# Tracing side-chain edits in a minibinder against a Bacteroidota glycosyltransferase

The starting design is a 65-residue minibinder of three helices. Its target is N-acetylglucosaminyldiphosphoundecaprenol N-acetyl-beta-D-mannosaminyltransferase from Bacteroidota, possibly one domain of it. Every structure and binding outcome here is computed, with no laboratory measurement behind it.

Target sequence: MTIQILGIQFFKGKTEEVFTFLKNKGGLLTVPAAPALVTIAHDKEYYDALLESDIVIPDSGYMILIWNTFFKSKINKISGLEFINFFVENINKFKDDTFFLVNPSDVDGKINKDFLNSKGLKIEEKDIYTAPFYNGDVRDTKLLTLIEAQKPKWIFINIGGGTQEKLGLFLKHKLSYSPAILCTGAALAFKTGRQVNMPGWVDYIYMGWLLRCISNPKVFIPRYFSGFKLLNMILINKSNKVTVNN

Starting binder sequence: MSARAIELLLEQLMAVHMAEQQDRELGDRVYDLHQAFLDTGDRSEEAGEELRRQINGEYAKYAAQ

Co-folded model of the target and the binder:
Amino acid sequence: MTIQILGIQFFKGKTEEVFTFLKNKGGLLTVPAAPALVTIAHDKEYYDALLESDIVIPDSGYMILIWNTFFKSKINKISGLEFINFFVENINKFKDDTFFLVNPSDVDGKINKDFLNSKGLKIEEKDIYTAPFYNGDVRDTKLLTLIEAQKPKWIFINIGGGTQEKLGLFLKHKLSYSPAILCTGAALAFKTGRQVNMPGWVDYIYMGWLLRCISNPKVFIPRYFSGFKLLNMILINKSNKVTVNN
Amino acid sequence: MSARAIELLLEQLMAVHMAEQQDRELGDRVYDLHQAFLDTGDRSEEAGEELRRQINGEYAKYAAQ
Repeated sequence: MTIQILGIQFFKGKTEEVFTFLKNKGGLLTVPAAPALVTIAHDKEYYDALLESDIVIPDSGYMILIWNTFFKSKINKISGLEFINFFVENINKFKDDTFFLVNPSDVDGKINKDFLNSKGLKIEEKDIYTAPFYNGDVRDTKLLTLIEAQKPKWIFINIGGGTQEKLGLFLKHKLSYSPAILCTGAALAFKTGRQVNMPGWVDYIYMGWLLRCISNPKVFIPRYFSGFKLLNMILINKSNKVTVNN
Repeated sequence: MSARAIELLLEQLMAVHMAEQQDRELGDRVYDLHQAFLDTGDRSEEAGEELRRQINGEYAKYAAQ
């Protein structure tokens, strides 16, 4: 069951149902954040990855609250972190399955492997891959060949938003079988400590929006811009697909 | 709705976005407050001011960590 926002079919259910579906049927799972959603009009490949996902997790509380404020249908949030926590807390249900990790560096690959193995999985060196810098082209035939030979049931792509969804769609299109392809990399990075919150000075909460932008324009101006842009996109397009600009 | 109530509604929506960009756990707590506000159905200026106080409270707790 889904709610359509900006043409994207956002999952309307519980975290357990997502894992049941993926374990039984495989498929592409994506977890778009608000800053990524504002790019879909100018990034056709990213938008296609969201449109062709088997499950899209409603992780953006901001998007959800815009929708719940201005429209009659209601969607509940499922955070990417909640999704990863459920997987880890229920690891015994998955420990007989096969896994493959796509990582942004050798260091991240080792950390992700060690973390998941500490929870009860048996991930080996052959099951991890360090992605090159794709520079806009995610057609990684080396990765495709490795995965096709091993046929893992679960593929974690943890290489950064935008790129990981495009890579996930490439694999969905090219593989001869239907693995669960999970584009949840930011959530896993927070769980392992690789991605931490911004320094405290960025968080001088009592300042108004103007003072925040003056104090650190590199951080706050893009944040406010993405917020206003997403609000406008949702109010104008509603459930409809966004017109992609060249 | 009054002009002030609309202003508060939009301000507190943006506060959720800013919280989520700052820290996932802060974002989750602020999201929960805003969703609970929506669930009441009360869109009065008084309800909006109360939501604003609650969200500012979560930011204050976060800043004190």

Binder helix 1 runs along the target's Thr69, Leu65, Tyr62 and the stretch from Arg223 to Phe228. Helix 2 reaches from the target's Phe190 and Asp59, past Lys77, to Leu65 and Asn68. Helix 3 touches the target's Ile205. Each trial edits the best design so far and is judged against it.

## Trial 1: Arg24→Phe and Asp39→Lys

In binder helix 2, Arg24 forms a salt bridge with the target's Asp59 and rests on Phe190, while Asp39 only grazes the target's Lys74. The pair of edits is predicted to weaken binding greatly.

Phe24 meets the target's Leu81, Ala186 and Phe190, and Lys39 finds no lasting partner. Leaving Asp59 unpaired may be costly, as may placing a positive charge near Lys74.

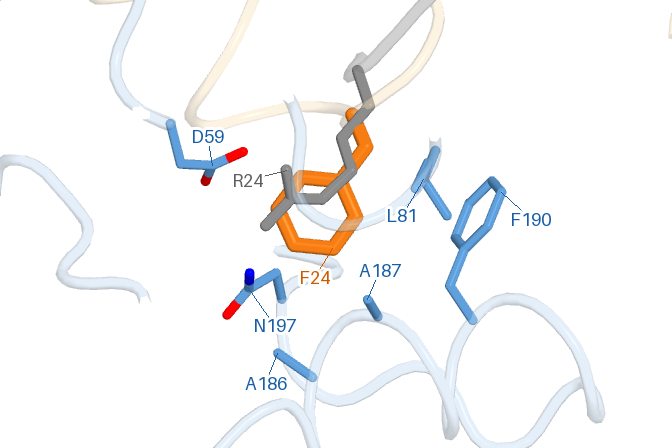
Arg24→Phe near the target's Asp59, Leu81 and Phe190, with the old side chain gray, the new one orange and target residues blue. Each close-up shows one of several predicted models, with close polar atoms joined by dashes; the description keeps to bonds found in a majority of the models.

## Trial 2: Arg24→His and Tyr31→His

Arg24, Asp59's partner, is edited along with helix 2's Tyr31, which lies against the target's Gly61, Ile64, Leu65 and Lys77. Predicted binding is much weaker.

His24 keeps the target's Phe190 and makes a backbone hydrogen bond to Asn197, but the salt bridge is gone. His31 retains all of tyrosine's neighbors, though its smaller, more polar ring may cover them less well.

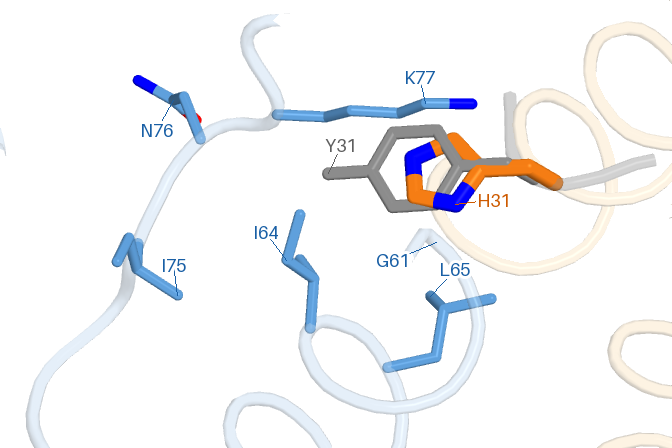
Tyr31→His among the target's Gly61, Ile64, Leu65 and Lys77.

## Trial 3: Asp28→Gln and His34→Trp

On binder helix 2, Asp28 pairs with the target's Lys77 and His34 touches Leu65. This variant is far less likely to bind, by the model.

Gln28 reduces the salt bridge to a neutral hydrogen bond. Trp34 keeps Leu65 and hydrogen-bonds to the target's Thr69, while binder Leu9 loses that threonine. Either the lost charge or the bulky indole could be responsible.

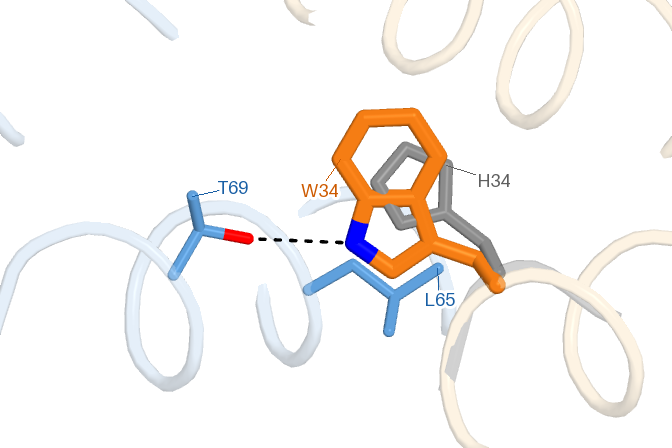
His34→Trp beside the target's Leu65 and Thr69.

## Trial 4: His17→Phe and Arg24→Tyr

His17, in binder helix 1, sits against the target's Tyr62 and Gly227, hydrogen-bonding to Ser226 and the backbone of Arg223 and Gly227. Arg24 still pairs with Asp59. Predicted binding is stronger, and both edits carry forward.

Phe17 gives up the hydrogen bonds but extends to the target's Ala34 and Pro35. Tyr24 settles against Leu81, Ala186, Ala187 and Phe190. Burying these largely nonpolar surfaces plausibly outweighs the lost polar bonds, though neither ring can be credited alone.

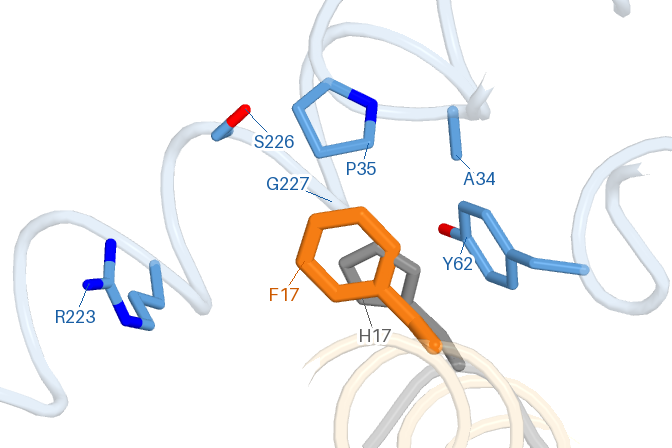
His17→Phe among the target's Ala34, Pro35, Tyr62, Ser226 and Gly227.

## Trial 5: Gln21→Glu and Asn56→Gln

Gln21 in binder helix 1 now touches the target's Pro35 and Trp201, and Asn56 in helix 3 touches Tyr206. The edits are predicted to strengthen binding, and both join the best design so far.

Glu21 keeps Pro35 and forms a salt bridge with the target's Arg223, while Gln56 stays on Tyr206. The new charge pair is the likelier explanation, although it is not tested separately.

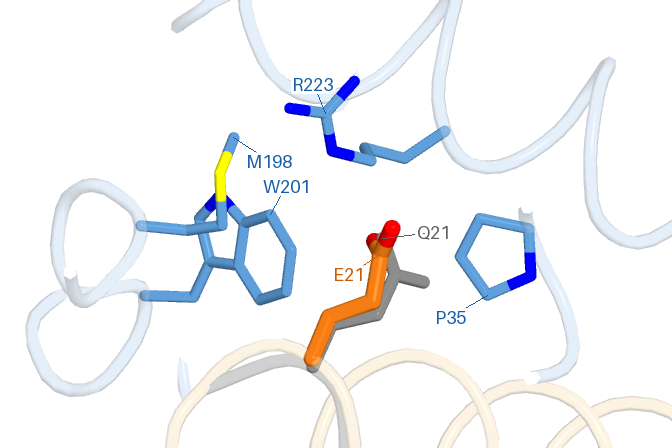
Gln21→Glu near the target's Pro35, Trp201 and Arg223.

## Trial 6: Phe17→His and Tyr24→Arg

These edits restore two starting residues. Phe17 lies between the target's Pro35, Tyr62 and Gly227. Tyr24, against Leu81 and Phe190, now also hydrogen-bonds to Asp59 and the Gly80 backbone. Predicted binding becomes far weaker.

His17 recovers its hydrogen bonds but leaves the target's Ala34 and Pro35. Arg24 touches Phe190 and Asn197 without regaining the Asp59 salt bridge. This supports the aromatic pair, again without dividing the credit.

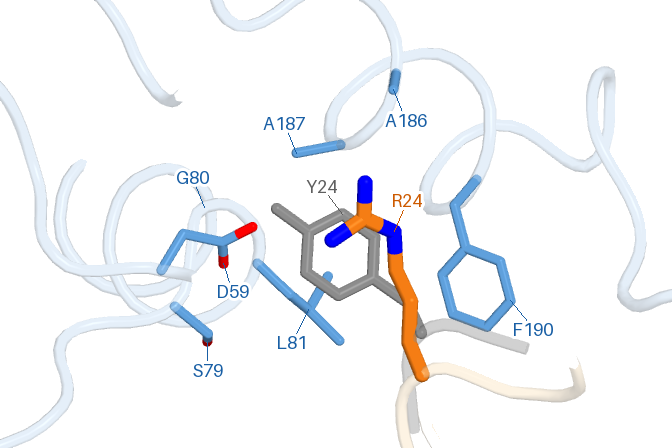
Tyr24→Arg near the target's Asp59, Gly80, Leu81 and Phe190.

## Trial 7: Tyr24→His and His34→Phe

Tyr24 occupies the target's pocket between Asp59 and Phe190, and His34 rests on Leu65. Predicted binding is essentially unchanged, and neither edit is kept.

His24 merely brushes the pocket, Phe34 stays on Leu65, and binder Glu20 gains a salt bridge to the target's Lys77. Gains elsewhere may offset a loss at position 24, or histidine may simply be tolerated here.

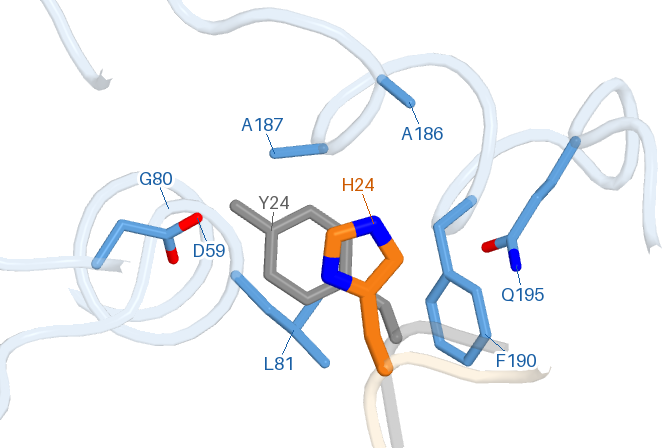
Tyr24→His near the target's Asp59, Leu81, Ala186 and Phe190.

## Trial 8: Leu9→Phe and His34→Phe

Leu9 in binder helix 1 contacts the target's Thr69, and His34 contacts Leu65. By the model, this variant is more likely to bind, so it becomes the best design so far.

Both rings keep their predecessors' partners. Binder Leu13 gains the target's Ile66, and Glu20 pairs with Lys77. Fuller nonpolar coverage of this target helix may help. Phe34 also appears in trial 7, but with a different companion edit, so its share remains uncertain.

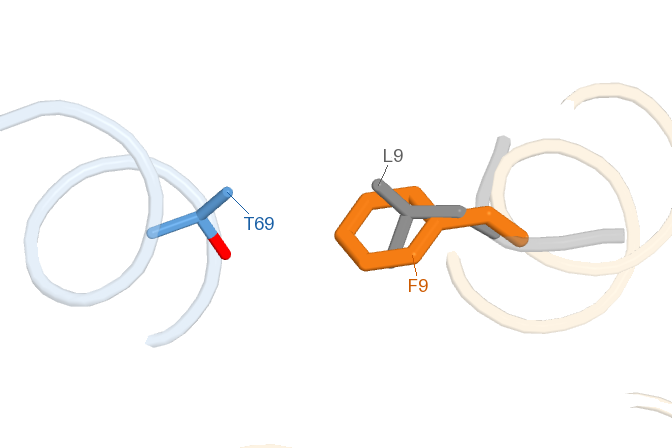
Leu9→Phe beside the target's Thr69.

## Trial 9: Leu26→Ile and Tyr31→Trp

Leu26 in binder helix 2 has no persistent target contact, whereas Tyr31 lies on Gly61, Ile64, Leu65 and Lys77. The result is much weaker predicted binding.

Trp31 hydrogen-bonds to the target's Gly61 backbone but loses Ile64. Binder Phe9 and Leu13 also lose contacts along that target helix, suggesting that the larger ring displaces the binder. Ile26 stays off the target, though its branched side chain could disturb helix 2.

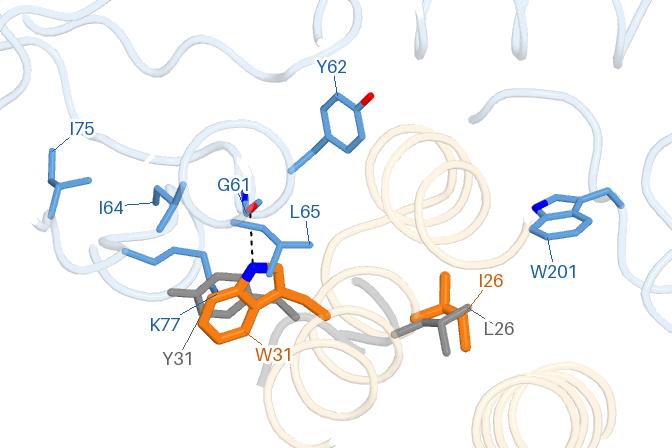
Tyr31→Trp and Leu26→Ile with the target's Gly61, Ile64, Leu65, Lys77 and Trp201.

## Trial 10: Glu20→Arg and Glu25→Gln

Glu20 in binder helix 1 hydrogen-bonds to the backbone of the target's Gly61 and Tyr62 and pairs with Lys77. Glu25 in helix 2 touches Phe190. The edits are predicted to weaken binding sharply.

No reliable bound arrangement emerges, so new contacts cannot be assigned. Glu20 probably caps the start of a target helix by accepting bonds from its backbone NH groups. Arginine cannot do that and would repel Lys77, making it the likelier cause.

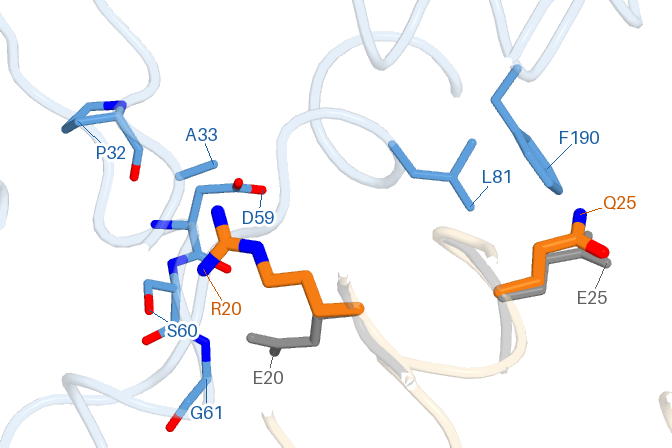
Glu20→Arg and Glu25→Gln, laid onto the earlier design's pose, near the target's Ser60, Gly61 and Phe190.

## Trial 11: Glu11→Asp and Tyr24→Glu

Glu11 in binder helix 1 skims the target's Gly208 and Trp209, while Tyr24 fills its pocket and bonds to Asp59. Predicted binding is weaker.

Asp11 gains a salt bridge to the target's Arg212. Glu24 keeps Leu81 and Phe190 and hydrogen-bonds to Gln195, but brings a negative charge close to Asp59. Repulsion and reduced packing probably outweigh the new salt bridge.

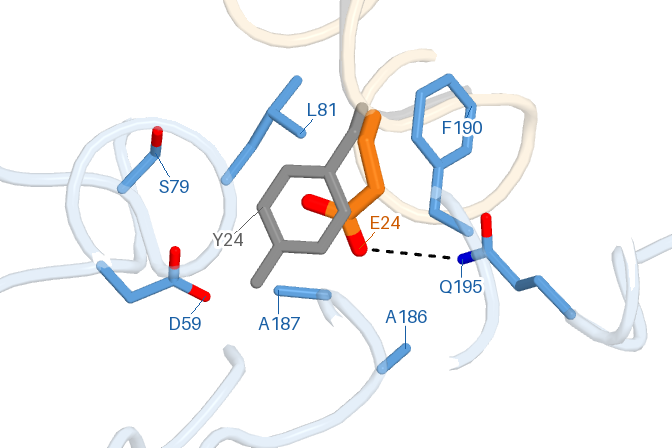
Tyr24→Glu near the target's Asp59, Leu81, Phe190 and Gln195.

## Trial 12: Leu13→Asp and Tyr31→Trp

Leu13 in binder helix 1 nestles against the target's Tyr62, Leu65 and Ile66, and Tyr31 covers Gly61, Ile64, Leu65 and Lys77. The model makes this variant far less likely to bind.

It yields no dependable placement on the target. Burying aspartate among nonpolar side chains should be costly, but Trp31 also accompanies the large drop in trial 9, so both edits are suspect.

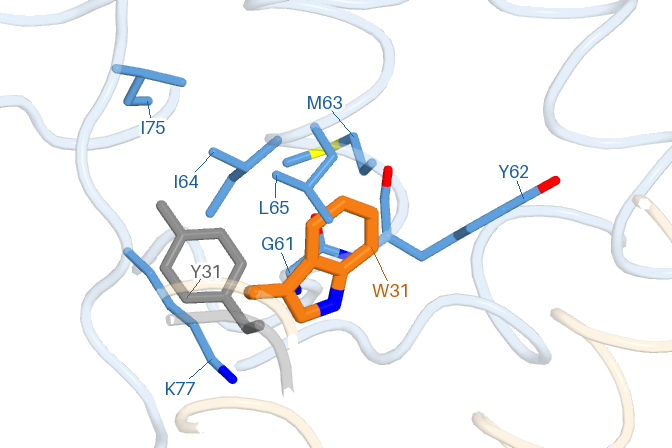
Tyr31→Trp, laid onto the earlier design's pose, near the target's Gly61, Ile64, Leu65 and Lys77.

## Trial 13: Gln22→His and Tyr24→Gln

Gln22, ending binder helix 1, touches the target's Asn197, Met198 and Trp201 and hydrogen-bonds to the Met198 backbone. Tyr24 spans Asp59 to Phe190. These edits are predicted to weaken binding.

His22 keeps its neighbors but loses the hydrogen bond. Gln24 trades the ring's packing for a bond to the target's Ala186 backbone. Either loss could explain the decline.

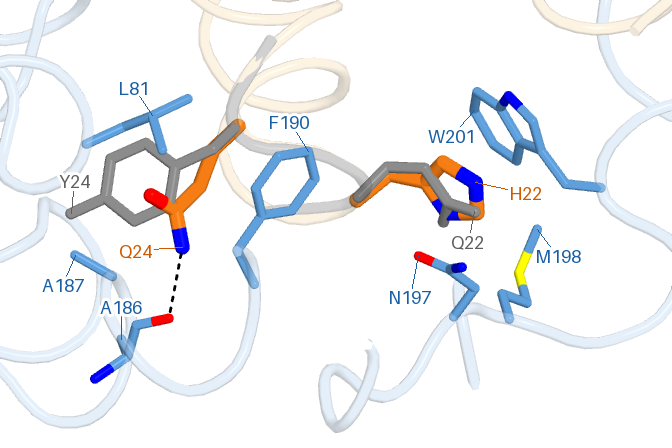
Tyr24→Gln and Gln22→His near the target's Ala186, Phe190, Met198 and Trp201.

## Trial 14: Leu26→Met and Phe34→Met

On binder helix 2, Leu26 has no regular target partner and Phe34 leans on the target's Leu65. The variant is less likely to bind, by the model.

Met26 reaches the target's Trp201, Met34 keeps Leu65, and binder Tyr24 loses a backbone hydrogen bond to Gln195. These small changes do not clearly explain the result.

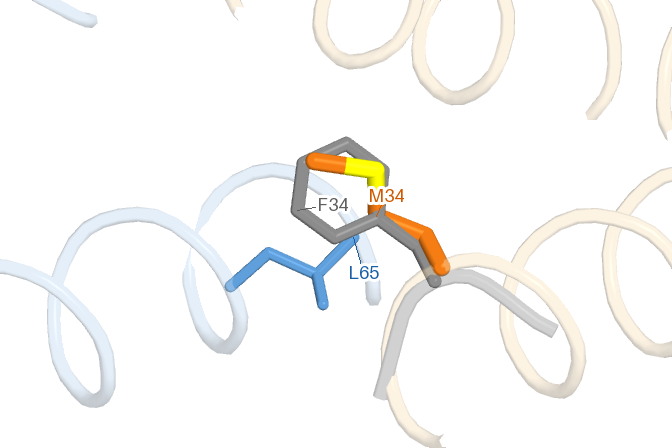
Phe34→Met beside the target's Leu65.

## Trial 15: Val16→Asn and Tyr24→Met

Val16 in binder helix 1 contacts the target's Tyr62 and Leu65, and Tyr24 combines pocket packing with its bond to Asp59. Predicted binding comes out weaker.

Asn16 loses Tyr62 and puts a polar group against Leu65. Met24 preserves most of the packing but not the Asp59 bond, and binder Glu20 loses its salt bridge to the target's Lys77. Poorer chemical matching at either edited position may contribute.

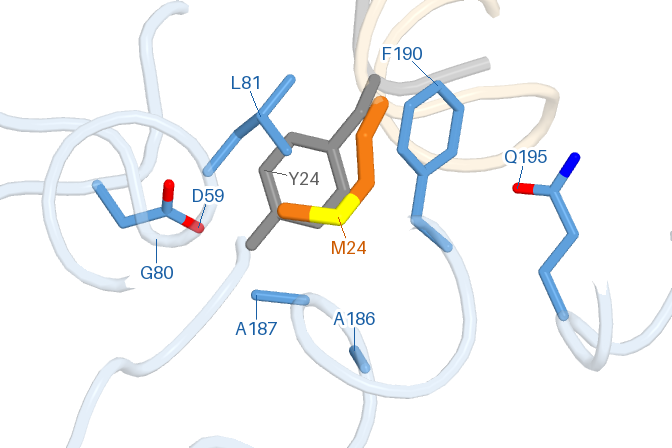
Tyr24→Met near the target's Asp59, Leu81, Ala186 and Phe190.

## The final design

The overall best comes from trial 8 and carries Leu9→Phe, His17→Phe, Gln21→Glu, Arg24→Tyr, His34→Phe and Asn56→Gln. Its predicted binding is far stronger than the starting design's, and its interface is modelled with confidence.

Final binder sequence: MSARAIELFLEQLMAVFMAEEQDYELGDRVYDLFQAFLDTGDRSEEAGEELRRQIQGEYAKYAAQ

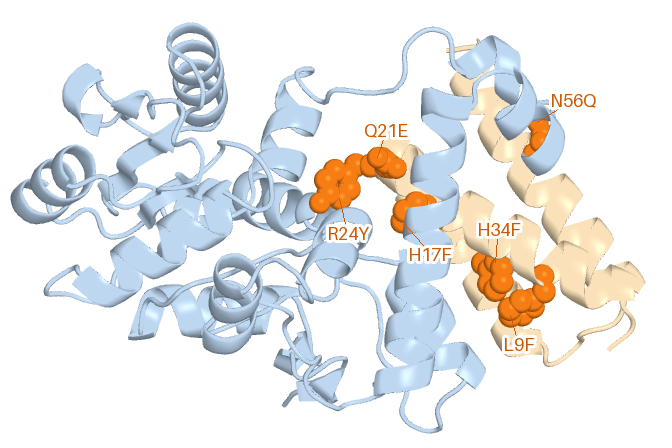
The whole final complex, with the target pale blue, the binder pale orange and side chains that differ from the start as orange spheres.

## What this target wants from a binder

Because the edits come in pairs, preferences at single positions are inferences. The predictions favor aromatic rings at binder positions 17 and 24: phenylalanine between the target's Pro35, Tyr62 and Gly227, and tyrosine against Leu81, Ala186 and Phe190, within hydrogen-bonding reach of Asp59. Phenylalanine at 24 is not enough in its one trial, while histidine there gives mixed results.

Along the target helix from Gly61 to Thr69, they favor a largely nonpolar face of binder Phe9, Leu13, Val16, Tyr31 and Phe34. They also favor acidic binder residues opposite the target's positive charges, with Glu20 and Asp28 facing Lys77 and Glu21 facing Arg223.

The predictions argue against a positive charge at binder position 20, a negative one at 13 or 24, and a polar residue at 16. Variants with histidine at 31, or tryptophan at 31 or 34, also fare poorly. A new contact alone is no assurance of stronger predicted binding.